Student: What is the starting design, and how does it sit on its target?

The target is a bacterial endoribonuclease L-PSP: MEQRKPVSSEPNHPTRAEAGPQEVRTEAAPAPVGPYSQGIAAAGPFLFAAGQVGLDPKTGKLAGEDVASQTRQALLNLKAVLEAGGTSLANVVKTTVFLADMKDFAAMNAVYREFFAADPAPARSCVQVAGLPLNALVEIEAVACYR

The starting design is a 94-residue minibinder: GKPLSEMTPAELERYFAAMYRNMLEIYDESVEQHAGGADSAESKGLLAEARSLAAEIRALGDARSLGEKVDEFDQLQTRFFKALYSDRERRAAQ

Backbone model:
């Protein structure tokens, strides 16, 4: 198993002088079981993106009836908002994924992983909710930093 | 569906085995949909590993073994997409 290597400086709590978001790992908490980081330390400014459902901006309808199609569109919508704000998906430090049904977790994860492949992956919460706008299957919100 | 707390051990075994098989098929489909983007030694190697592990998992029968190996596939899949990201960045820079 590959081991994370500290550079010559060894901050346990990254500072603003270390430009860009910094992954936080500890063996005193459970290892991640998905495409996310235990924690991300980052300095502002931040963009707080509103949650996105899989609404296709061209048609005004959900992009499909399945969570994979809706996750993809939600992430494309977030990407567009972040880019309009002068940042990018690579600068996202925190996401929250809201699912209508936790049985859709793997299908959401498969798509999510495609969009957050740059290191470090955002910290993440994923929860099942009683309902989502438009009877959507998924909603995703994000917080991004600026490089 | 029936709450997990009301399931017998045999019912729980079937439930989790089915869940893990479904997770594998979702993850394997995602890998295969992106196989054409693998053009470095690293991404091609990870693709081969993913295919081999998927075949191994499909031969398993018990929920515990399925769960352990699907967790391995999840991590391998993450490494594959990171390698694909690197491949795409190199192509864009050329």
């Amino acid at each position: 198993m590959e081991q994370r290597k500290p550079v010559s400086s060894e901050p346990n709590h990254p500072t603003r002088a270390e430009a860009g978001p910094q992954e936080v790992r500890t063996e005193a908490a459970p290892a991640p079981v998905g495409p996310y980081s235990q924690g991300i330390a980052a300095a502002g400014p931040f963009l707080f993106a509103a949650g996105q459902v899989g609404l296709d901006p061209k048609t005004g309808k959900l992009a499909g009836e399945d969570v994979a199609s809706q996750t993809r569109q939600a992430l494309l919508n977030l990407k567009a908002v972040l880019e309009a704000g002068g940042t990018s998906l690579a600068n996202v430090v925190k996401t929250t994924v809201f699912l209508a049904d936790m049985k859709d977790f793997a299908a959401m994860n498969a798509v999510y992983r495609e969009f957050f492949a740059a290191d470090p992956a955002p910290a993440r919460s994923c929860v099942q909710v009683a309902g989502l706008p438009l009877n959507a299957l998924v909603e995703i919100e994000a917080v991004a930093c600026y490089r | 569906g029936k709450p997990l707390s009301e399931m017998t051990p045999a019912e729980l075994e079937r439930y989790f085995a089915a869940m893990y098989r479904n997770m594998l098929e979702i993850y394997d489909e995602s890998v295969e949909q992106h196989a054409g983007g693998a053009d470095s030694a690293e991404s091609k190697g990870l693709l081969a590993e993913a295919r081999s592990l998927a075949a191994e998992i499909r031969a398993l029968g018990d929920a515990r073994s399925l769960g352990e190996k699907v967790d391995e596939f999840d991590q391998l899949q993450t490494r594959f997409f990171k390698a694909l990201y690197s491949d795409r960045e190199r192509r864009a820079a050329q």

Tutor: The structures and binding effects here all come from computation rather than measurement. Two binder helices form the interface. Helix 1 lies against target Ala106, Ala107 and Glu114. Helix 3 surrounds target Arg113 with Asp74, Gln77, Thr78 and Phe81, then reaches the target loop from Ala117 to Asp119. This design is the initial running best.

Student: What happens on changing binder Gln77 to Ala?

Tutor: Gln77 rests against target Arg113 and hydrogen-bonds to it. The substitution is predicted to be deleterious. The mutant has no reliable placement on the target, so the missing hydrogen bond is only a possible cause.

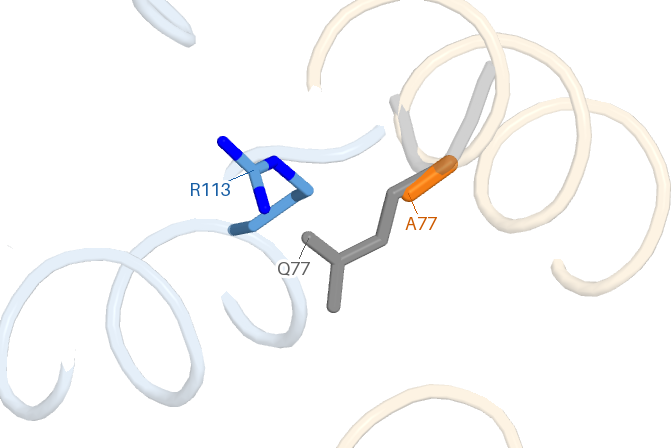
Binder Gln77 to Ala is overlaid on the earlier pose near target Arg113, with the old side chain gray, the new one orange and target residues blue. Throughout, dashed lines are the polar contacts of just the one model drawn; a bond that most other predictions lack is treated as absent in the text.

Student: What about Ile26 to Trp together with Gln77 to Glu?

Tutor: Ile26 touches target Ala106 and Ala107, while Gln77 holds target Arg113. This mutant is far inferior by the score, and its contacts are uncertain. Tryptophan may be too bulky where the helices meet, but either substitution could be responsible.

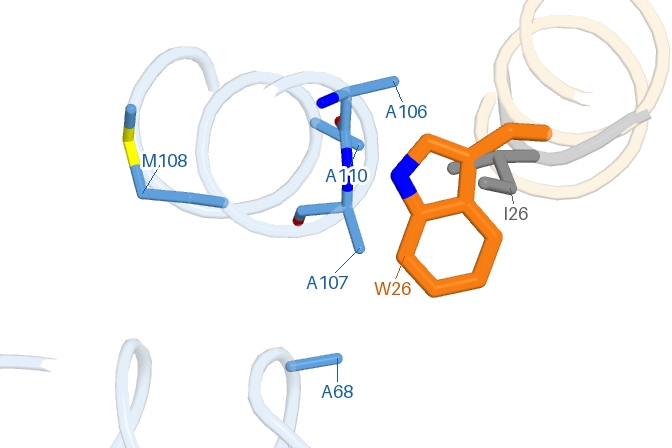
Binder Ile26 to Trp is overlaid on the earlier pose near target Ala106, Ala107 and Ala110.

Student: And Ser30 to Tyr?

Tutor: Ser30 only grazes target Ala110 and Glu114. Tyrosine is predicted to be strongly deleterious, leaving no dependable binding geometry. A residue with little contact can still occupy a tight space, and the ring probably doesn't fit.

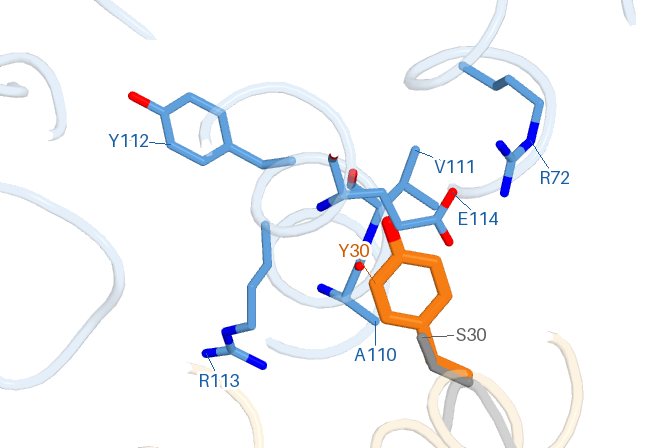
Binder Ser30 to Tyr is overlaid on the earlier pose near target Ala110, Arg113 and Glu114.

Student: How does Gln77 to Trp fare?

Tutor: It replaces the amide that hydrogen-bonds to target Arg113, and the mutant is far inferior by the score. Its placement is unresolved, but a rigid indole could crowd the arginine as well as forfeit that bond.

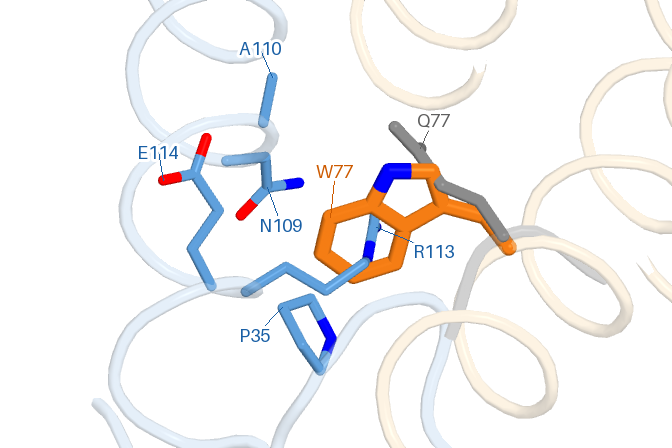
Binder Gln77 to Trp is overlaid on the earlier pose near target Asn109, Ala110 and Arg113.

Student: What of Asp74 to Ala with Arg88 to Tyr?

Tutor: Asp74 forms a salt bridge with target Arg113, and Arg88 just brushes target Glu114. The pair is predicted to be highly deleterious, with no trustworthy arrangement of the complex. Losing the salt bridge is a plausible cause, though the two effects can't be separated.

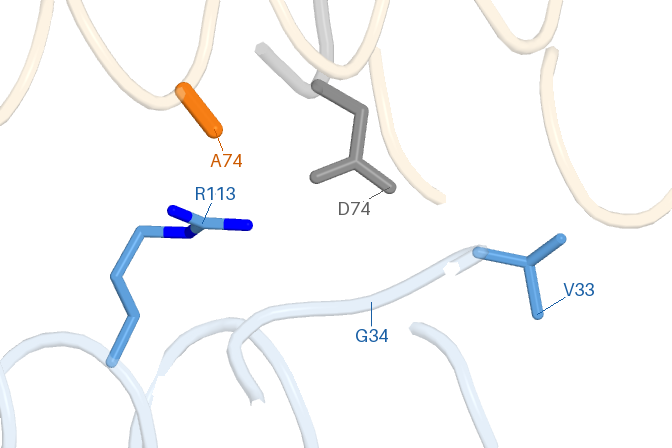
Binder Asp74 to Ala is shown with target Val33, Gly34 and Arg113.

Student: Suppose the substitutions are Ser30 to Met and Asp74 to Gln?

Tutor: Ser30 lightly meets target Ala110 and Glu114, and Asp74 pairs with target Arg113. By the score this mutant is far inferior, and its contacts can't be assigned. Methionine may overfill a small space, neutral glutamine cannot keep a salt bridge, and either might explain the loss.

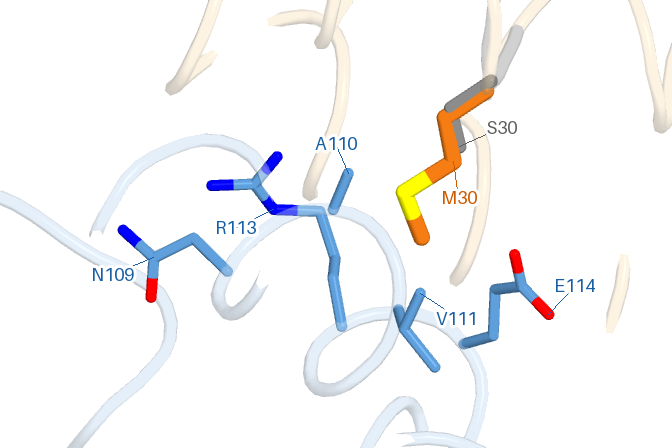
Binder Ser30 to Met is overlaid on the earlier pose near target Ala110, Arg113 and Glu114.

Student: How about Met23 to Val plus Thr78 to Tyr?

Tutor: Met23 leans on target Ala106, and Thr78 hydrogen-bonds to target Arg113. Together the substitutions are predicted to be strongly deleterious. No clear docking emerges. Valine is shorter and less suited to helices, while tyrosine carries its hydroxyl much farther out, so both are suspects.

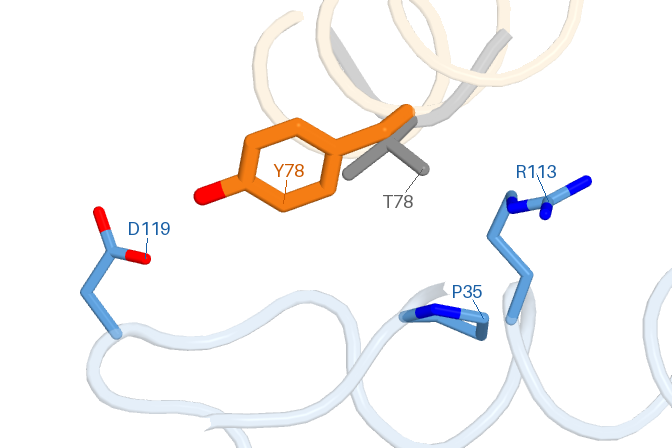
Binder Thr78 to Tyr is overlaid on the earlier pose near target Pro35, Arg113 and Asp119.

Student: What does Thr78 to Asp do?

Tutor: It swaps the hydroxyl bonded to target Arg113 for a carboxylate. The mutant is inferior by the score, with an uncertain binding position. An acid beside arginine sounds attractive, but threonine's shape may matter more here than added charge.

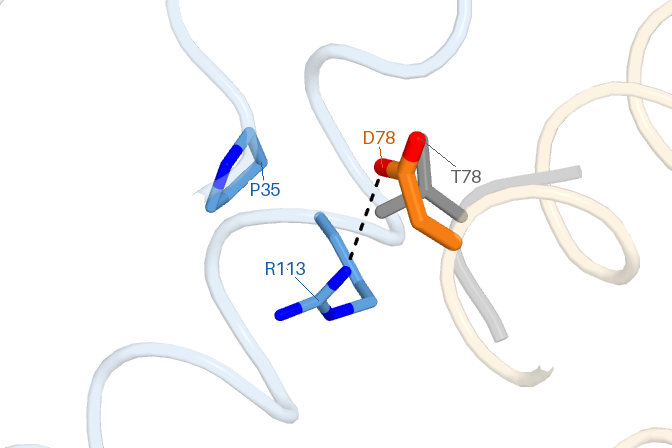
Binder Thr78 to Asp is shown with target Pro35 and Arg113.

Student: And Tyr85 to Phe?

Tutor: Tyr85 lies across target Ala117 and Ala118. Removing its hydroxyl is predicted to be highly deleterious, and the mutant can't be placed reliably. The original contacts don't explain this, since the ring remains.

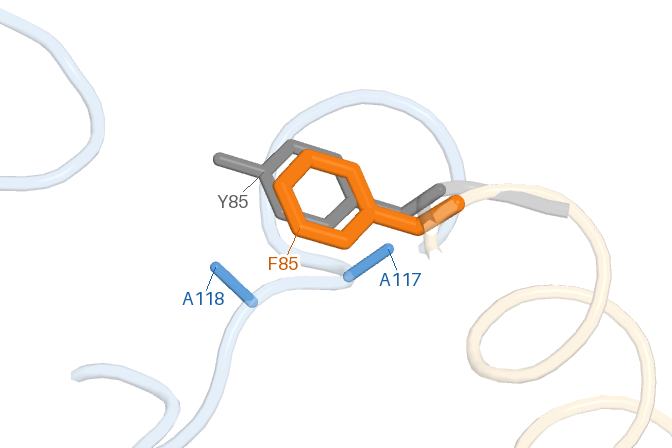
Binder Tyr85 to Phe is shown with target Ala117 and Ala118.

Student: What about Phe81 to Tyr?

Tutor: Phe81 sits against target Arg113 and Glu114. This mutant is far inferior by the score. Its contacts are unknown, but the ring probably covers the hydrocarbon stems of those side chains, where an added hydroxyl might lack room or a partner.

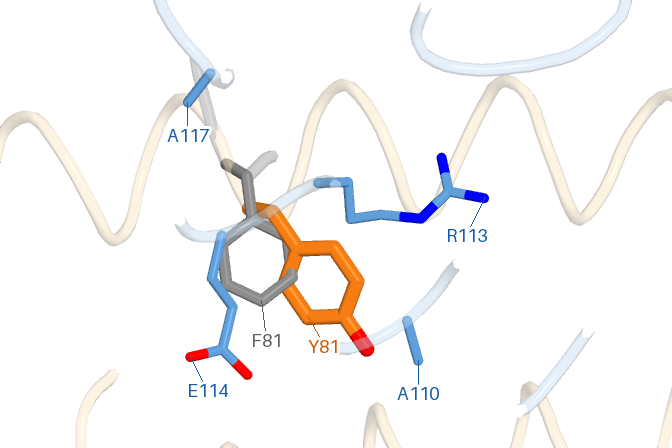
Binder Phe81 to Tyr is shown with target Ala110, Arg113, Glu114 and Ala117.

Student: What if Phe81 to Tyr comes with Lys82 to Ile?

Tutor: Besides Phe81's contacts with target Arg113 and Glu114, this affects Lys82's salt bridge to target Asp119. The combination is predicted to be strongly deleterious and gives no settled pose. Tyr81 alone causes a large loss, so the share due to Ile82 is unclear.

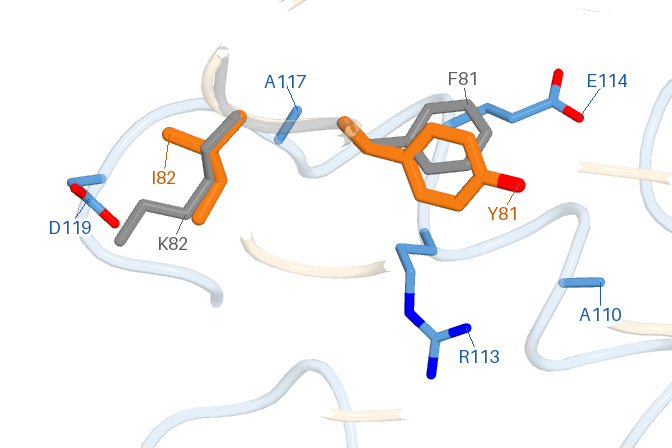
Binder Phe81 to Tyr and Lys82 to Ile are overlaid on the earlier pose near target Arg113, Glu114 and Asp119.

Student: How do Tyr27 to Phe and His34 to Asn do together?

Tutor: Tyr27 touches target Ala106, while His34 contacts and hydrogen-bonds to target Glu114. The mutant is far inferior by the score, so the starting design remains the running best. With the geometry in doubt, the missing hydroxyl and asparagine's shorter reach are both only candidate causes.

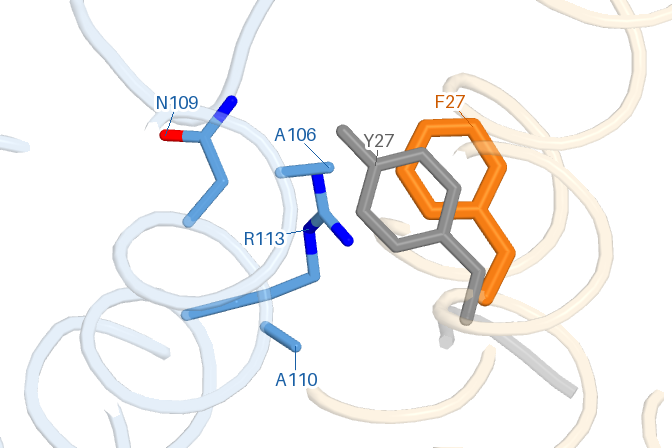
Binder Tyr27 to Phe is overlaid on the earlier pose near target Ala106, Asn109 and Ala110.

Student: What does Gln75 to Asn do?

Tutor: Gln75 has no consistent contact with the target. The substitution is predicted to be strongly beneficial, and this mutant becomes the running best. Asn75 hydrogen-bonds to the backbone of target Gly34. Binder Asp71 and Asp74 now also meet target Val33, and Asp74 gains a hydrogen bond to target Asn109. Being one carbon shorter, asparagine probably holds its amide at the right distance from this loop, letting the neighboring part of helix 3 settle against the target.

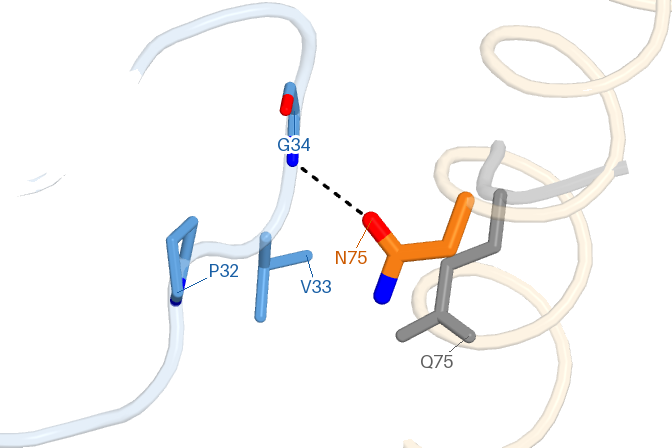
Binder Gln75 to Asn is shown with target Pro32, Val33 and Gly34.

Student: On that background, what about Gln77 to Ala?

Tutor: Gln77 still lies along target Arg113 and hydrogen-bonds to it. Against the running best, the mutant is far inferior by the score and is not kept. It lacks a dependable pose, which suggests that glutamine helps secure the arginine in this background.

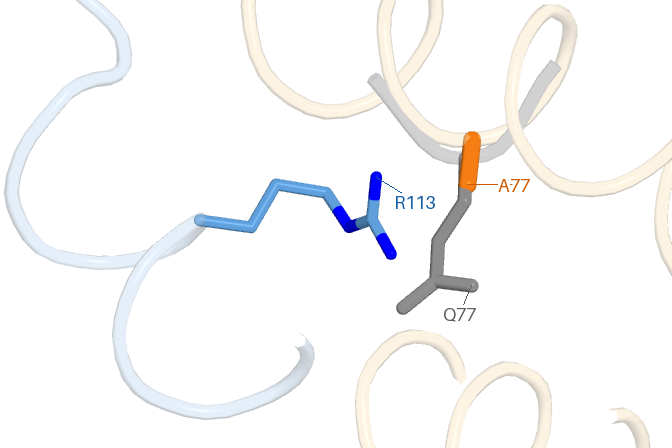
Binder Gln77 to Ala is overlaid on the earlier pose near target Arg113.

Student: And Ser86 to Arg?

Tutor: Ser86 makes no lasting contact with the target. Arginine is predicted to be beneficial and joins Asn75 in the running best. It forms a salt bridge with target Asp119, which is also the partner of binder Lys82. The long, positive side chain likely spans a gap that serine cannot.

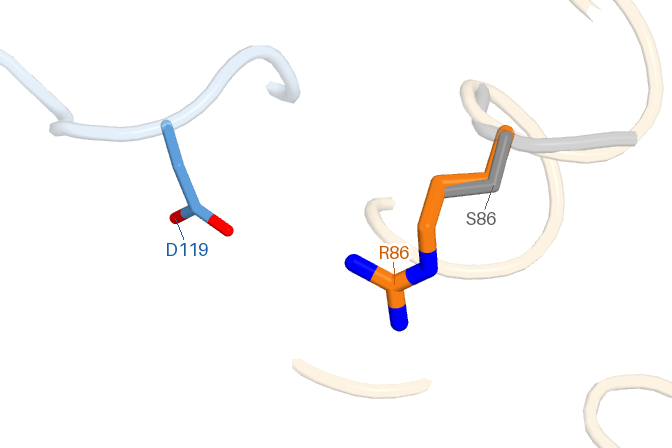
Binder Ser86 to Arg is shown with target Asp119.

Student: What happens with Gly37 to Glu and Gln77 to Ala together?

Tutor: Gly37, in helix 1, has no regular target contact, while Gln77 touches and hydrogen-bonds to target Arg113. This mutant is superior by the score, and both substitutions are kept. Ala77 still touches the arginine, without the hydrogen bond, and Glu37 finds no stable partner on the target.

The contacts don't explain the gain. Glutamate and alanine both favor helices, unlike glycine, and Arg86 may make the lost bond easier to spare. Neither substitution can take the credit alone, and the earlier losses with Ala77 suggest that its effect depends on the rest of the sequence.

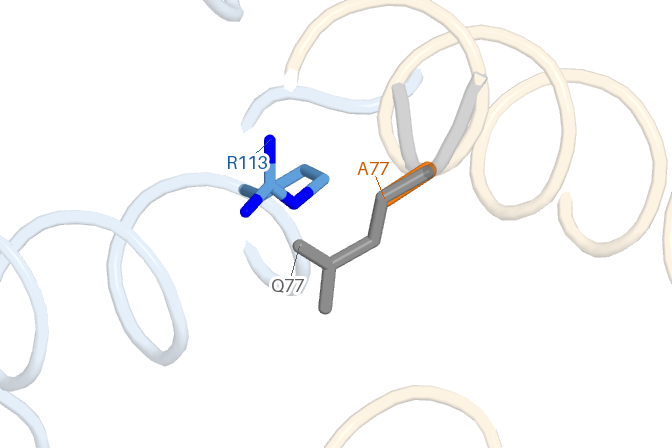
Binder Gln77 to Ala is shown with target Arg113.

Student: Which design is best overall?

Tutor: The one carrying Gly37 to Glu, Gln75 to Asn, Gln77 to Ala and Ser86 to Arg. It is far superior to the start by the score, and its interface is predicted with confidence.

Its sequence is: GKPLSEMTPAELERYFAAMYRNMLEIYDESVEQHAGEADSAESKGLLAEARSLAAEIRALGDARSLGEKVDEFDNLATRFFKALYRDRERRAAQ

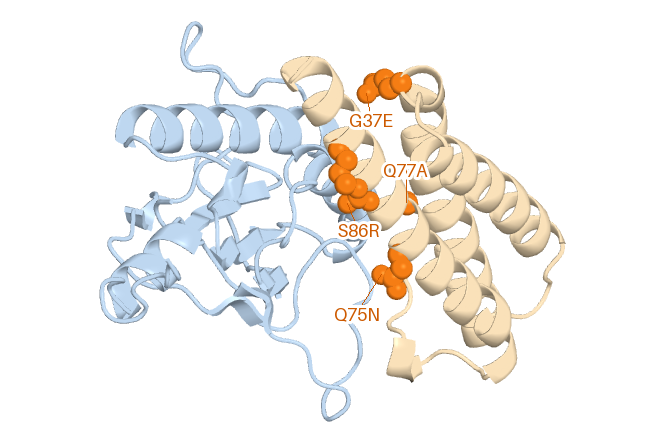
The whole final complex is shown with the target pale blue, the binder pale orange and the side chains that differ from the start as orange spheres.

Student: So what does this target want from a binder?

Tutor: The predictions favor enclosing target Arg113 with an acid at binder position 74, a small hydroxyl side chain at 78 and phenylalanine at 81. They also favor holding the loops on either side. At one end, the short amide of Asn75 bonds to the backbone of target Pro32 and Gly34, while Asp71 and Asp74 meet target Val33. At the other, positive Lys82 and Arg86 pair with target Asp119, and Tyr85 covers target Ala117 and Ala118.

On helix 1, the favored design keeps hydrophobic Met23, Ile26 and Tyr27 around target Ala106, with Tyr27 hydrogen-bonded to target Asn109 and His34 against target Glu114.

The predictions argue against bulky rings at binder positions 30 and 77, aspartate at 78, adding a hydroxyl at 81 and removing one at 85. The evidence for keeping positions 23, 26, 27, 34, 74 and 82 is less direct, because they change only in pairs. Alanine at 77 is favored only in the design that also has Glu37 and Arg86, and without them glutamine is preferred.